# Interface changes in a minibinder against an OsmC family protein

The target was an OsmC family protein.

Target sequence: MTGTFGGALEARQIAAGEGRLVSEAVGEIEKEDNVLVVRRIHVTYWLRLPREQRPVAERVHGFHARFCPVYRTISGSVEITTSLEMEDLE

Starting binder sequence: SNSSYLRITIRVRLTLDDGGVTIEVSAEAESDAPPEEVREYVRRAERILVPLLRALLADGPPQ

Backbone model:
Amino acid sequence: MTGTFGGALEARQIAAGEGRLVSEAVGEIEKEDNVLVVRRIHVTYWLRLPREQRPVAERVHGFHARFCPVYRTISGSVEITTSLEMEDLE
Amino acid sequence: SNSSYLRITIRVRLTLDDGGVTIEVSAEAESDAPPEEVREYVRRAERILVPLLRALLADGPPQ
């Protein structure tokens, strides 16, 4: 997901390297009948970019997931959500 | 005692750098079980979920 997001950003001239794009996947596991079950995965992105590029980044965020093979494979069984946090470049 | 409350949170952080990709992994647990039992569940959860989250995050764009 991060590589797809970053690649799509770079294709639209939004730099994602040098720590500008950071992602975190948080998976929640619960015990059900002595079996560990993955319930939810949430991916948070933090992106540093010029303010004027925020609408482009939001659009890319809105479509990137469906181009991710693992996302498409497992999202029918595991609840996967994403959020984007943006911060202005200095 | 057998605990009915167990929540394991596994975090995989990925940073894009010009020289490559940096990945950091951590795990946290919330439970009323004894510490030894919690550690065992965390190890089991990590073996399953860390590779899955790494694969999910590391997916590249289509060619």

All structures and binding changes described here were predicted by computation, not observed in experiments.

## The first strand and the helix beside it

Round 1 made the binder change S3P. The variant's affinity was estimated to be close to that of the starting design, which remained the running best. Serine and proline at this loop position both only grazed target K31, so little contact was at stake.

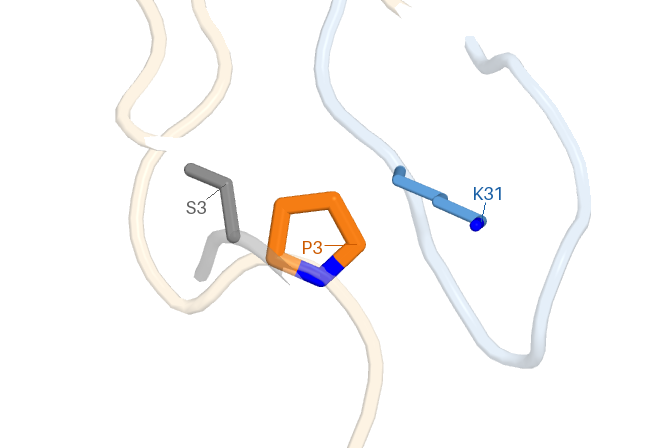
S3P beside target K31, with the old side chain gray, the new one orange and target residues blue. Each close-up shows one of several predicted models, with close polar atoms joined by dashes; only those that persist from model to model count as bonds in the text.

Round 2 tried T15W, and predicted affinity probably stayed level with the running best. Tryptophan lay against target V22 as threonine had, while neighboring binder L16 lost its backbone hydrogen bond to target L21. The larger side chain on the first strand was not kept.

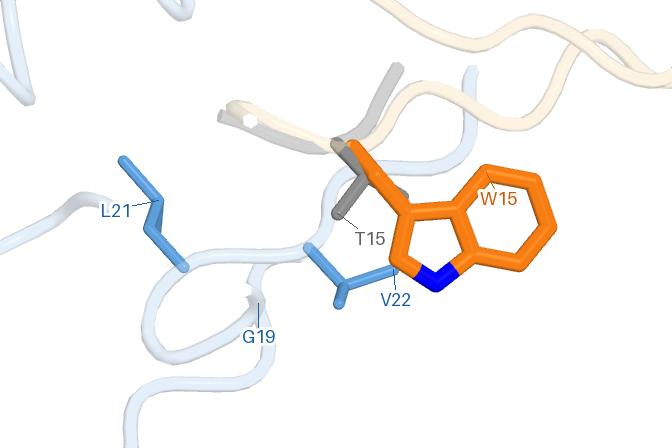
T15W with target G19, L21 and V22.

Round 3 combined L16M and L57F: likely on par with the running best, as modelled. On the strand, M16 lost leucine's contacts with target T2, E18 and L21. On the helix, F57 rested against target S23, E24 and A25, whereas leucine had reached A25 and V43. The pair was set aside.

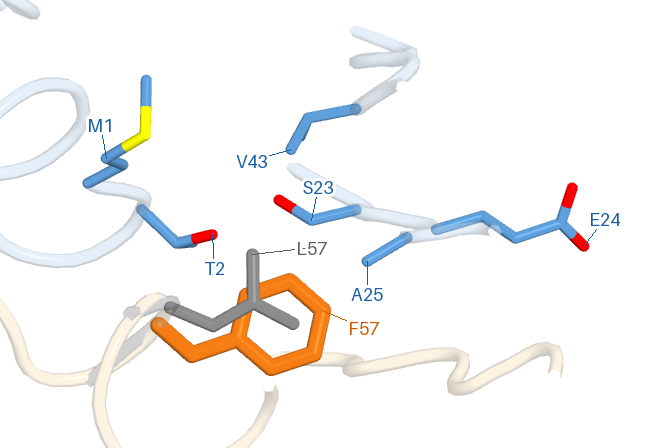
L57F among target M1, T2, S23, E24, A25 and V43.

Round 4 paired L16M with L49A, and as a result predicted affinity was gained. M16 still touched target T2 but no longer L21. The small A49 kept only target I29 of leucine's partners, while binder L52 and L53 picked up the others, target V38 and G27 respectively. Less bulk may have let the helix settle differently, though neither change was tested alone. Both entered the running best.

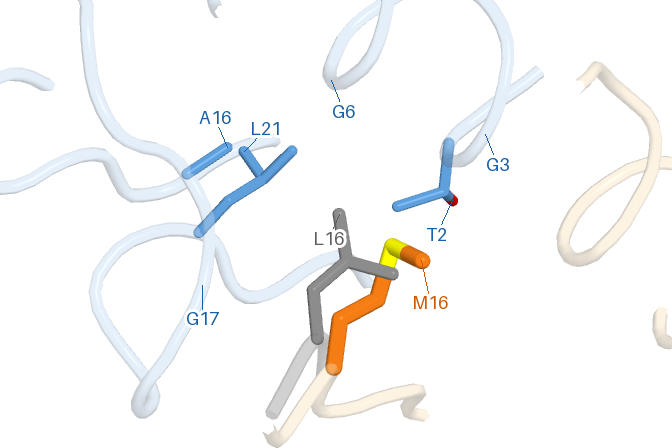
L16M with target T2, G3, G6, A16, G17 and L21.

Round 5 introduced I8K and L53D. Affinity was estimated to be far lower than that of the running best, and the pair was dropped. No reliable bound arrangement emerged, so new contacts could not be read. Binder I8 had paired its backbone with target I29, and L53 had covered target A25, G27 and I41. Charges plausibly suited this nonpolar surface poorly.

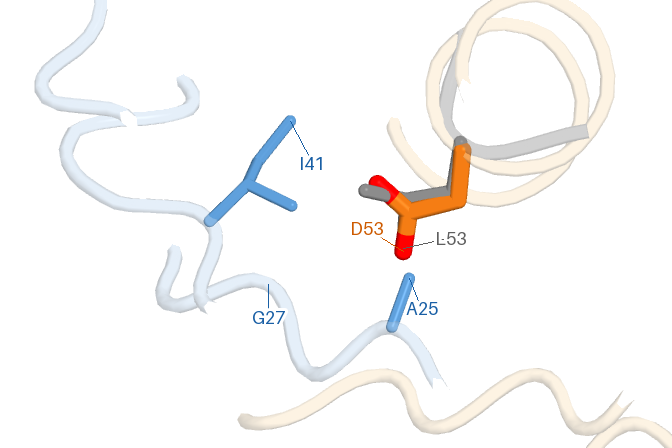
L53D with target A25, G27 and I41.

Round 6 tested M16L with V21A, and computed affinity probably held level. Leucine restored packing and a backbone hydrogen bond with target L21, while binder position 21, on the second strand, had no lasting target contact either way. The pair was not kept, but its neutrality hinted that L49A had mattered more than L16M in round 4.

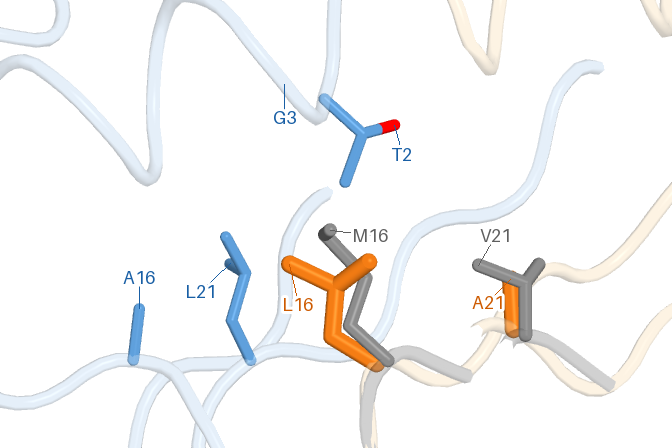
M16L and V21A with target T2, G3, A16 and L21.

Round 7 put M16Y in the binder: predicted to be about as good as the running best. Tyrosine preserved the contact with target T2 and the backbone bond to target G19. Binder D18 and L57 lost packing against target E18 and S23 respectively, at no evident cost. Methionine stayed.

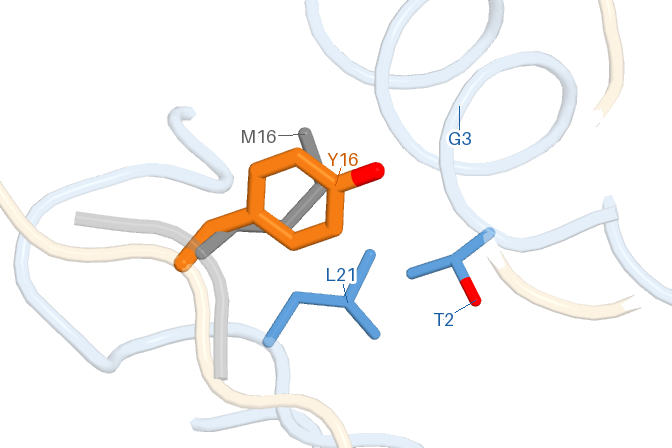
M16Y with target T2, G3 and L21.

## The helix and the loop that follows it

Round 8 made D17E and P61S, which together raised predicted affinity. At the end of the first strand, E17 only brushed the target loop around E18, much as aspartate had. S61, in the binder's tail, formed a hydrogen bond to the backbone of target G3 that proline had lacked. Binder M16 also gained packing and a backbone bond with target L21. Either site could have contributed, and both changes were carried forward.

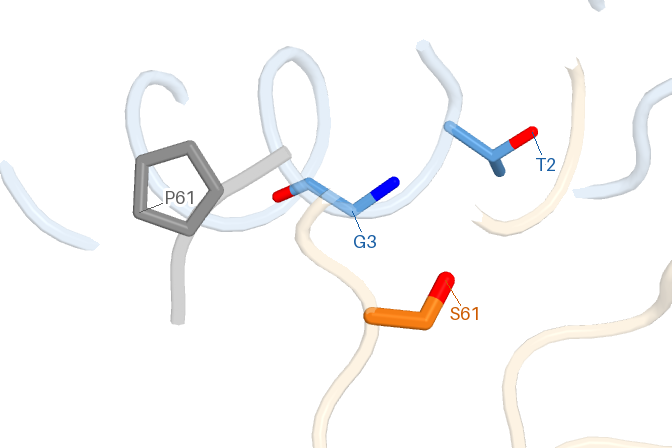
P61S near target T2 and G3, with the old binder laid onto the new pose.

Round 9 tried L52Y and G60I. The variant's affinity was estimated to be far below that of the running best. Y52 gave up leucine's hold on target V38 and I74, and I60 made no stable contact. Nearby, binder D59 and S61 lost hydrogen bonds to the target's N-terminal backbone. An oversized ring or a stiffer loop could explain the result, and neither change was kept.

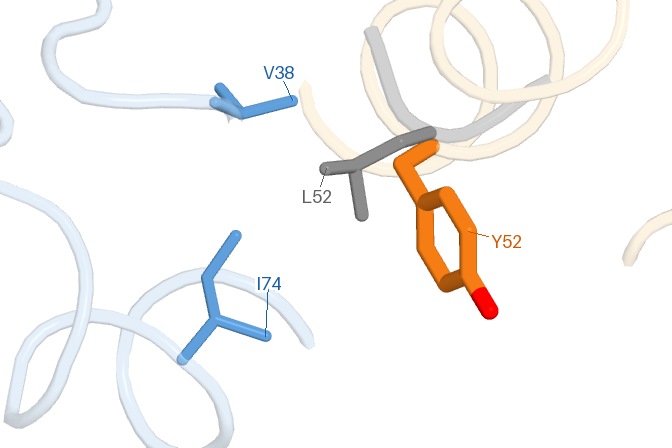
L52Y with target V38 and I74.

Round 10 tested A45W, and modelled affinity probably sank below the running best. Tryptophan kept alanine's contact with target I29 and added target L36, but binder L52 came away from target I74. The large ring may have disturbed the seating of the helix, so alanine stayed.

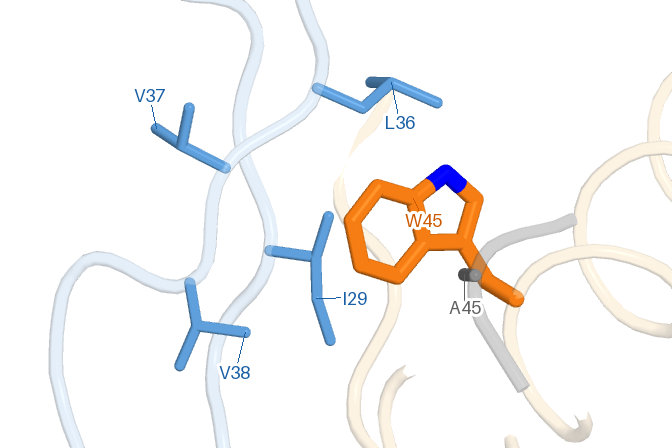
A45W with target I29, L36, V37 and V38.

Round 11 combined I10M and L57Q: likely a poorer binder by prediction, and not retained. M10 kept isoleucine's contacts with target G27 and I29. Q57 formed a hydrogen bond with target S23 but no longer reached target V43, and binder L53 and L56 lost target A25 and I80 respectively. A polar amide may have been a poor trade for leucine, although M10 could have shared the blame.

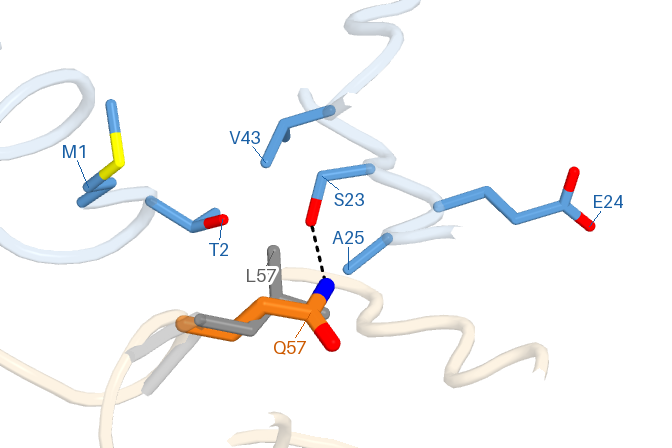
L57Q among target M1, T2, S23, E24, A25 and V43.

Round 12 made S61I, and as a result computed affinity was gained. Isoleucine gave up serine's hydrogen bond to target G3 and only skimmed that residue, while binder L52 lost target I74. These contacts did not explain the gain, but the serine bond appeared dispensable. I61 joined the running best.

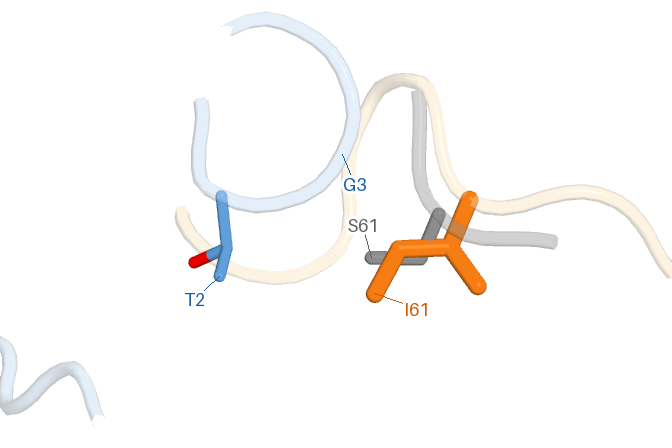
S61I beside target T2 and G3.

## The strand ends and the target's N-terminus

Round 13 introduced I8M and D18S. Affinity was estimated to be lower than that of the running best. M8 retained the contacts with target I29 and extended to target L36. S18 removed a like-charge pairing with target E18, but also lost aspartate's packing and hydrogen bond there. Those contacts may have outweighed the repulsion, though the changes were not separated. Both were dropped.

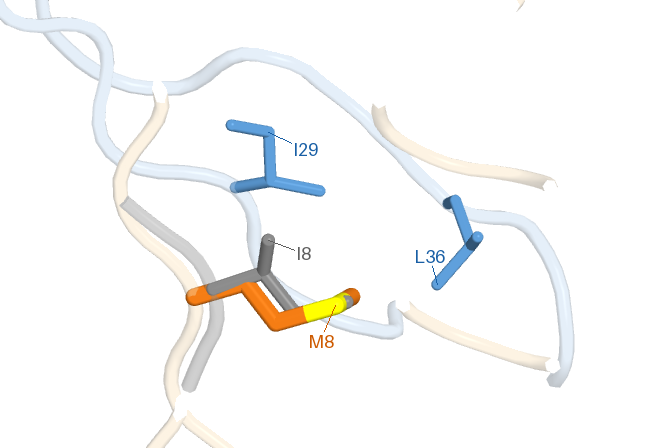
I8M with target I29 and L36.

Round 14 tried G60N with I61Y, and predicted affinity probably fell below the running best. Y61 leaned on target G3 more fully than isoleucine had, and N60 remained peripheral, yet binder D59 lost its backbone-to-backbone bonds with target M1 and G3. The same bonds had gone in round 9, suggesting that glycine helped shape this loop. The pair was discarded.

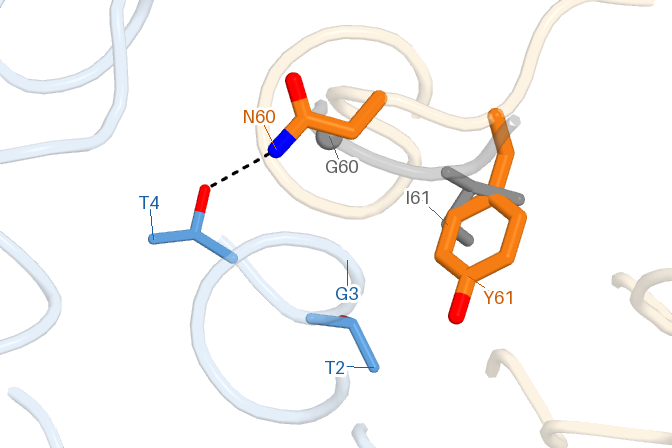
G60N and I61Y with target T2, G3 and T4.

Round 15 paired I10M with M16Y: expected to be a far poorer binder, and not kept. M10 lost its side-chain contact with target I29. Y16 held only the backbone bond to target G19, losing target T2, E18 and L21, and binder D18 also loosened from target E18. Since M16Y alone had been neutral on an earlier background, the cost may have come from M10, the combination or the changed surroundings.

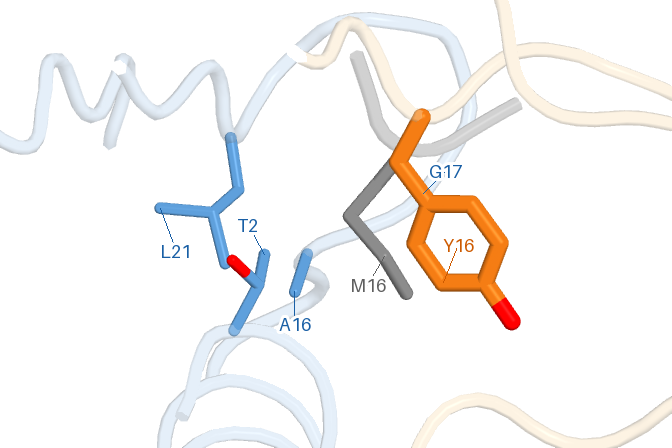
M16Y with target T2, A16, G17 and L21.

Round 16 made L56R, and predicted affinity was neither gained nor lost. Leucine had sat among target M1, I41, V70, Y71 and I80, whereas arginine lay along target V43, C68 and V70. Its long aliphatic stem may have replaced some of that packing, and a new salt bridge from binder R7 to target E30 may have compensated too. Leucine stayed.

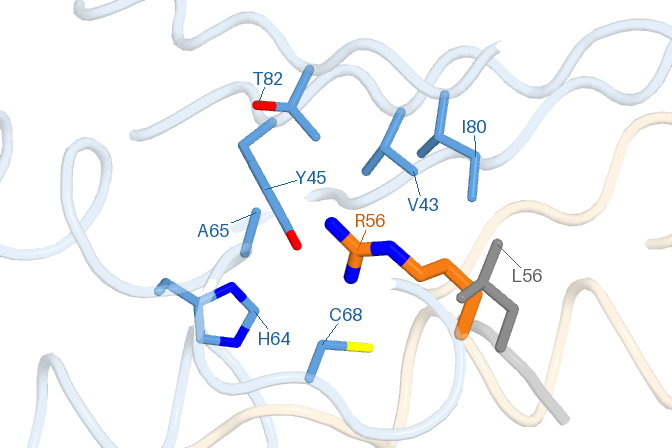
L56R with target V43, Y45, H64, C68 and I80.

## The middle of the paired strands

Round 17 tested R11K. The variant's affinity was estimated to be close to that of the running best. Lysine still rested on target V26 but lacked arginine's salt bridge to target E24, suggesting that the bridge contributed little. The change was not carried forward.

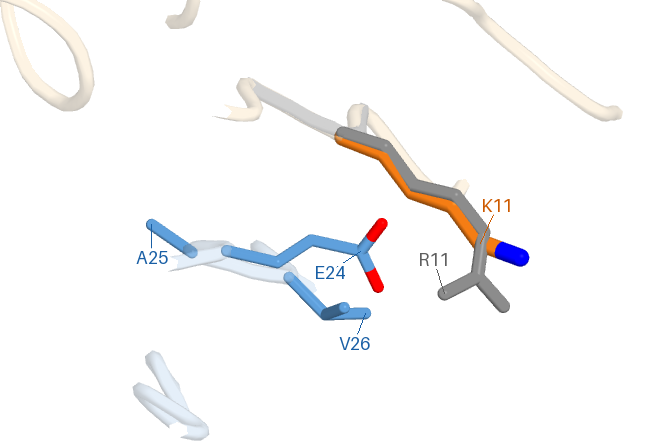
R11K with target E24, A25 and V26.

Round 18 tried V12R, and modelled affinity probably sank far below the running best. The backbone bond to target A25 survived, while binder D18 lost its packing and hydrogen bond with target E18. The local contacts did not account for so large a drop. Because side chains alternate along a strand, arginine may have put a charge on the nonpolar face shared with binder I10 and L14. Valine stayed.

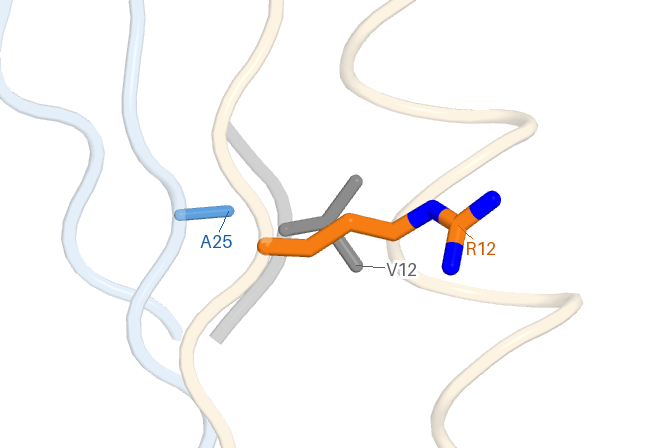
V12R opposite target A25.

Round 19 combined R11F and R13G: likely on par with the running best, as computed. F11 kept the contact with target V26, G13 hardly met the target, and the salt bridges to target E24 disappeared. This stretch seemed to depend more on backbone pairing than on charge. The running best was unchanged.

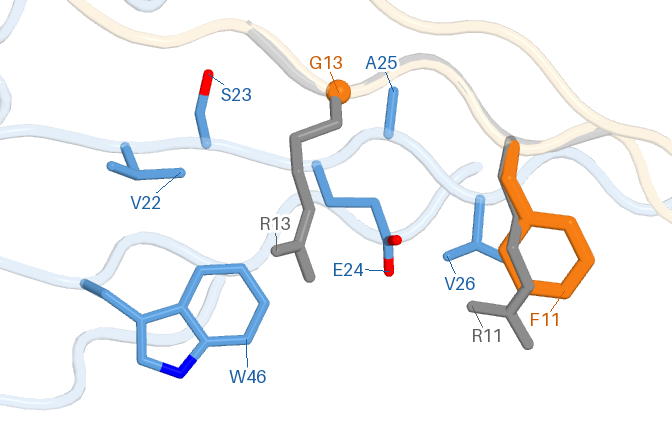
R11F and R13G with target V22, S23, E24, A25, V26 and W46.

## The whole interface

The best design overall came from round 12 and carried L16M, D17E, L49A and P61I relative to the start. It was predicted to bind far better than the starting design.

Final binder sequence: SNSSYLRITIRVRLTMEDGGVTIEVSAEAESDAPPEEVREYVRRAERIAVPLLRALLADGIPQ

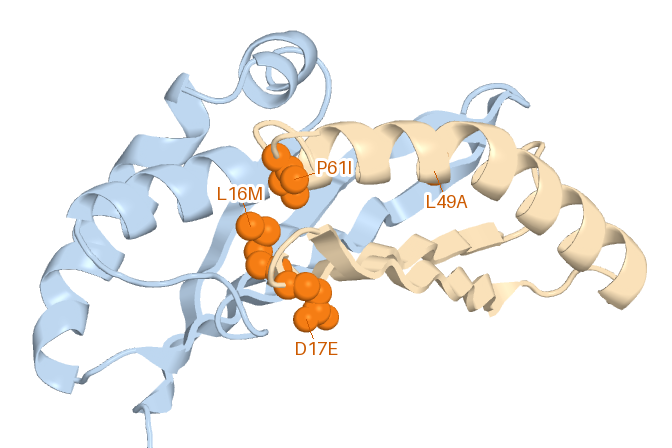
The final complex, with the target pale blue, the binder pale orange and side chains that differ from the start as orange spheres.

The predictions favored a binder strand that paired its backbone with the target from E18 to I29, through binder positions 8, 10, 12, 14 and 16. These carried nonpolar side chains: isoleucine at 8 and 10, valine at 12, leucine at 14, and methionine or leucine at 16. The intervening positions 11, 13 and 15 were permissive, and salt bridges to target E24 appeared optional. Aspartate at binder position 18 looked worth keeping, though it was only changed as part of a pair.

On the binder's helix, the predictions favored small residues at 45 and 49, facing target I29, and leucines at 52, 53 and 57 over the patch formed by target A25, V38, I41 and V43. Position 56 accepted leucine or arginine. In the tail, they favored glycine at 60, beside the D59 that gripped the target's N-terminus, and isoleucine over serine at 61.

They most clearly disfavored arginine at binder position 12 and tryptophan at 45. Paired changes also argued, less directly, against charges at 8 and 53, methionine at 8 or 10, tyrosine at 52, glutamine at 57 and the replacement of G60.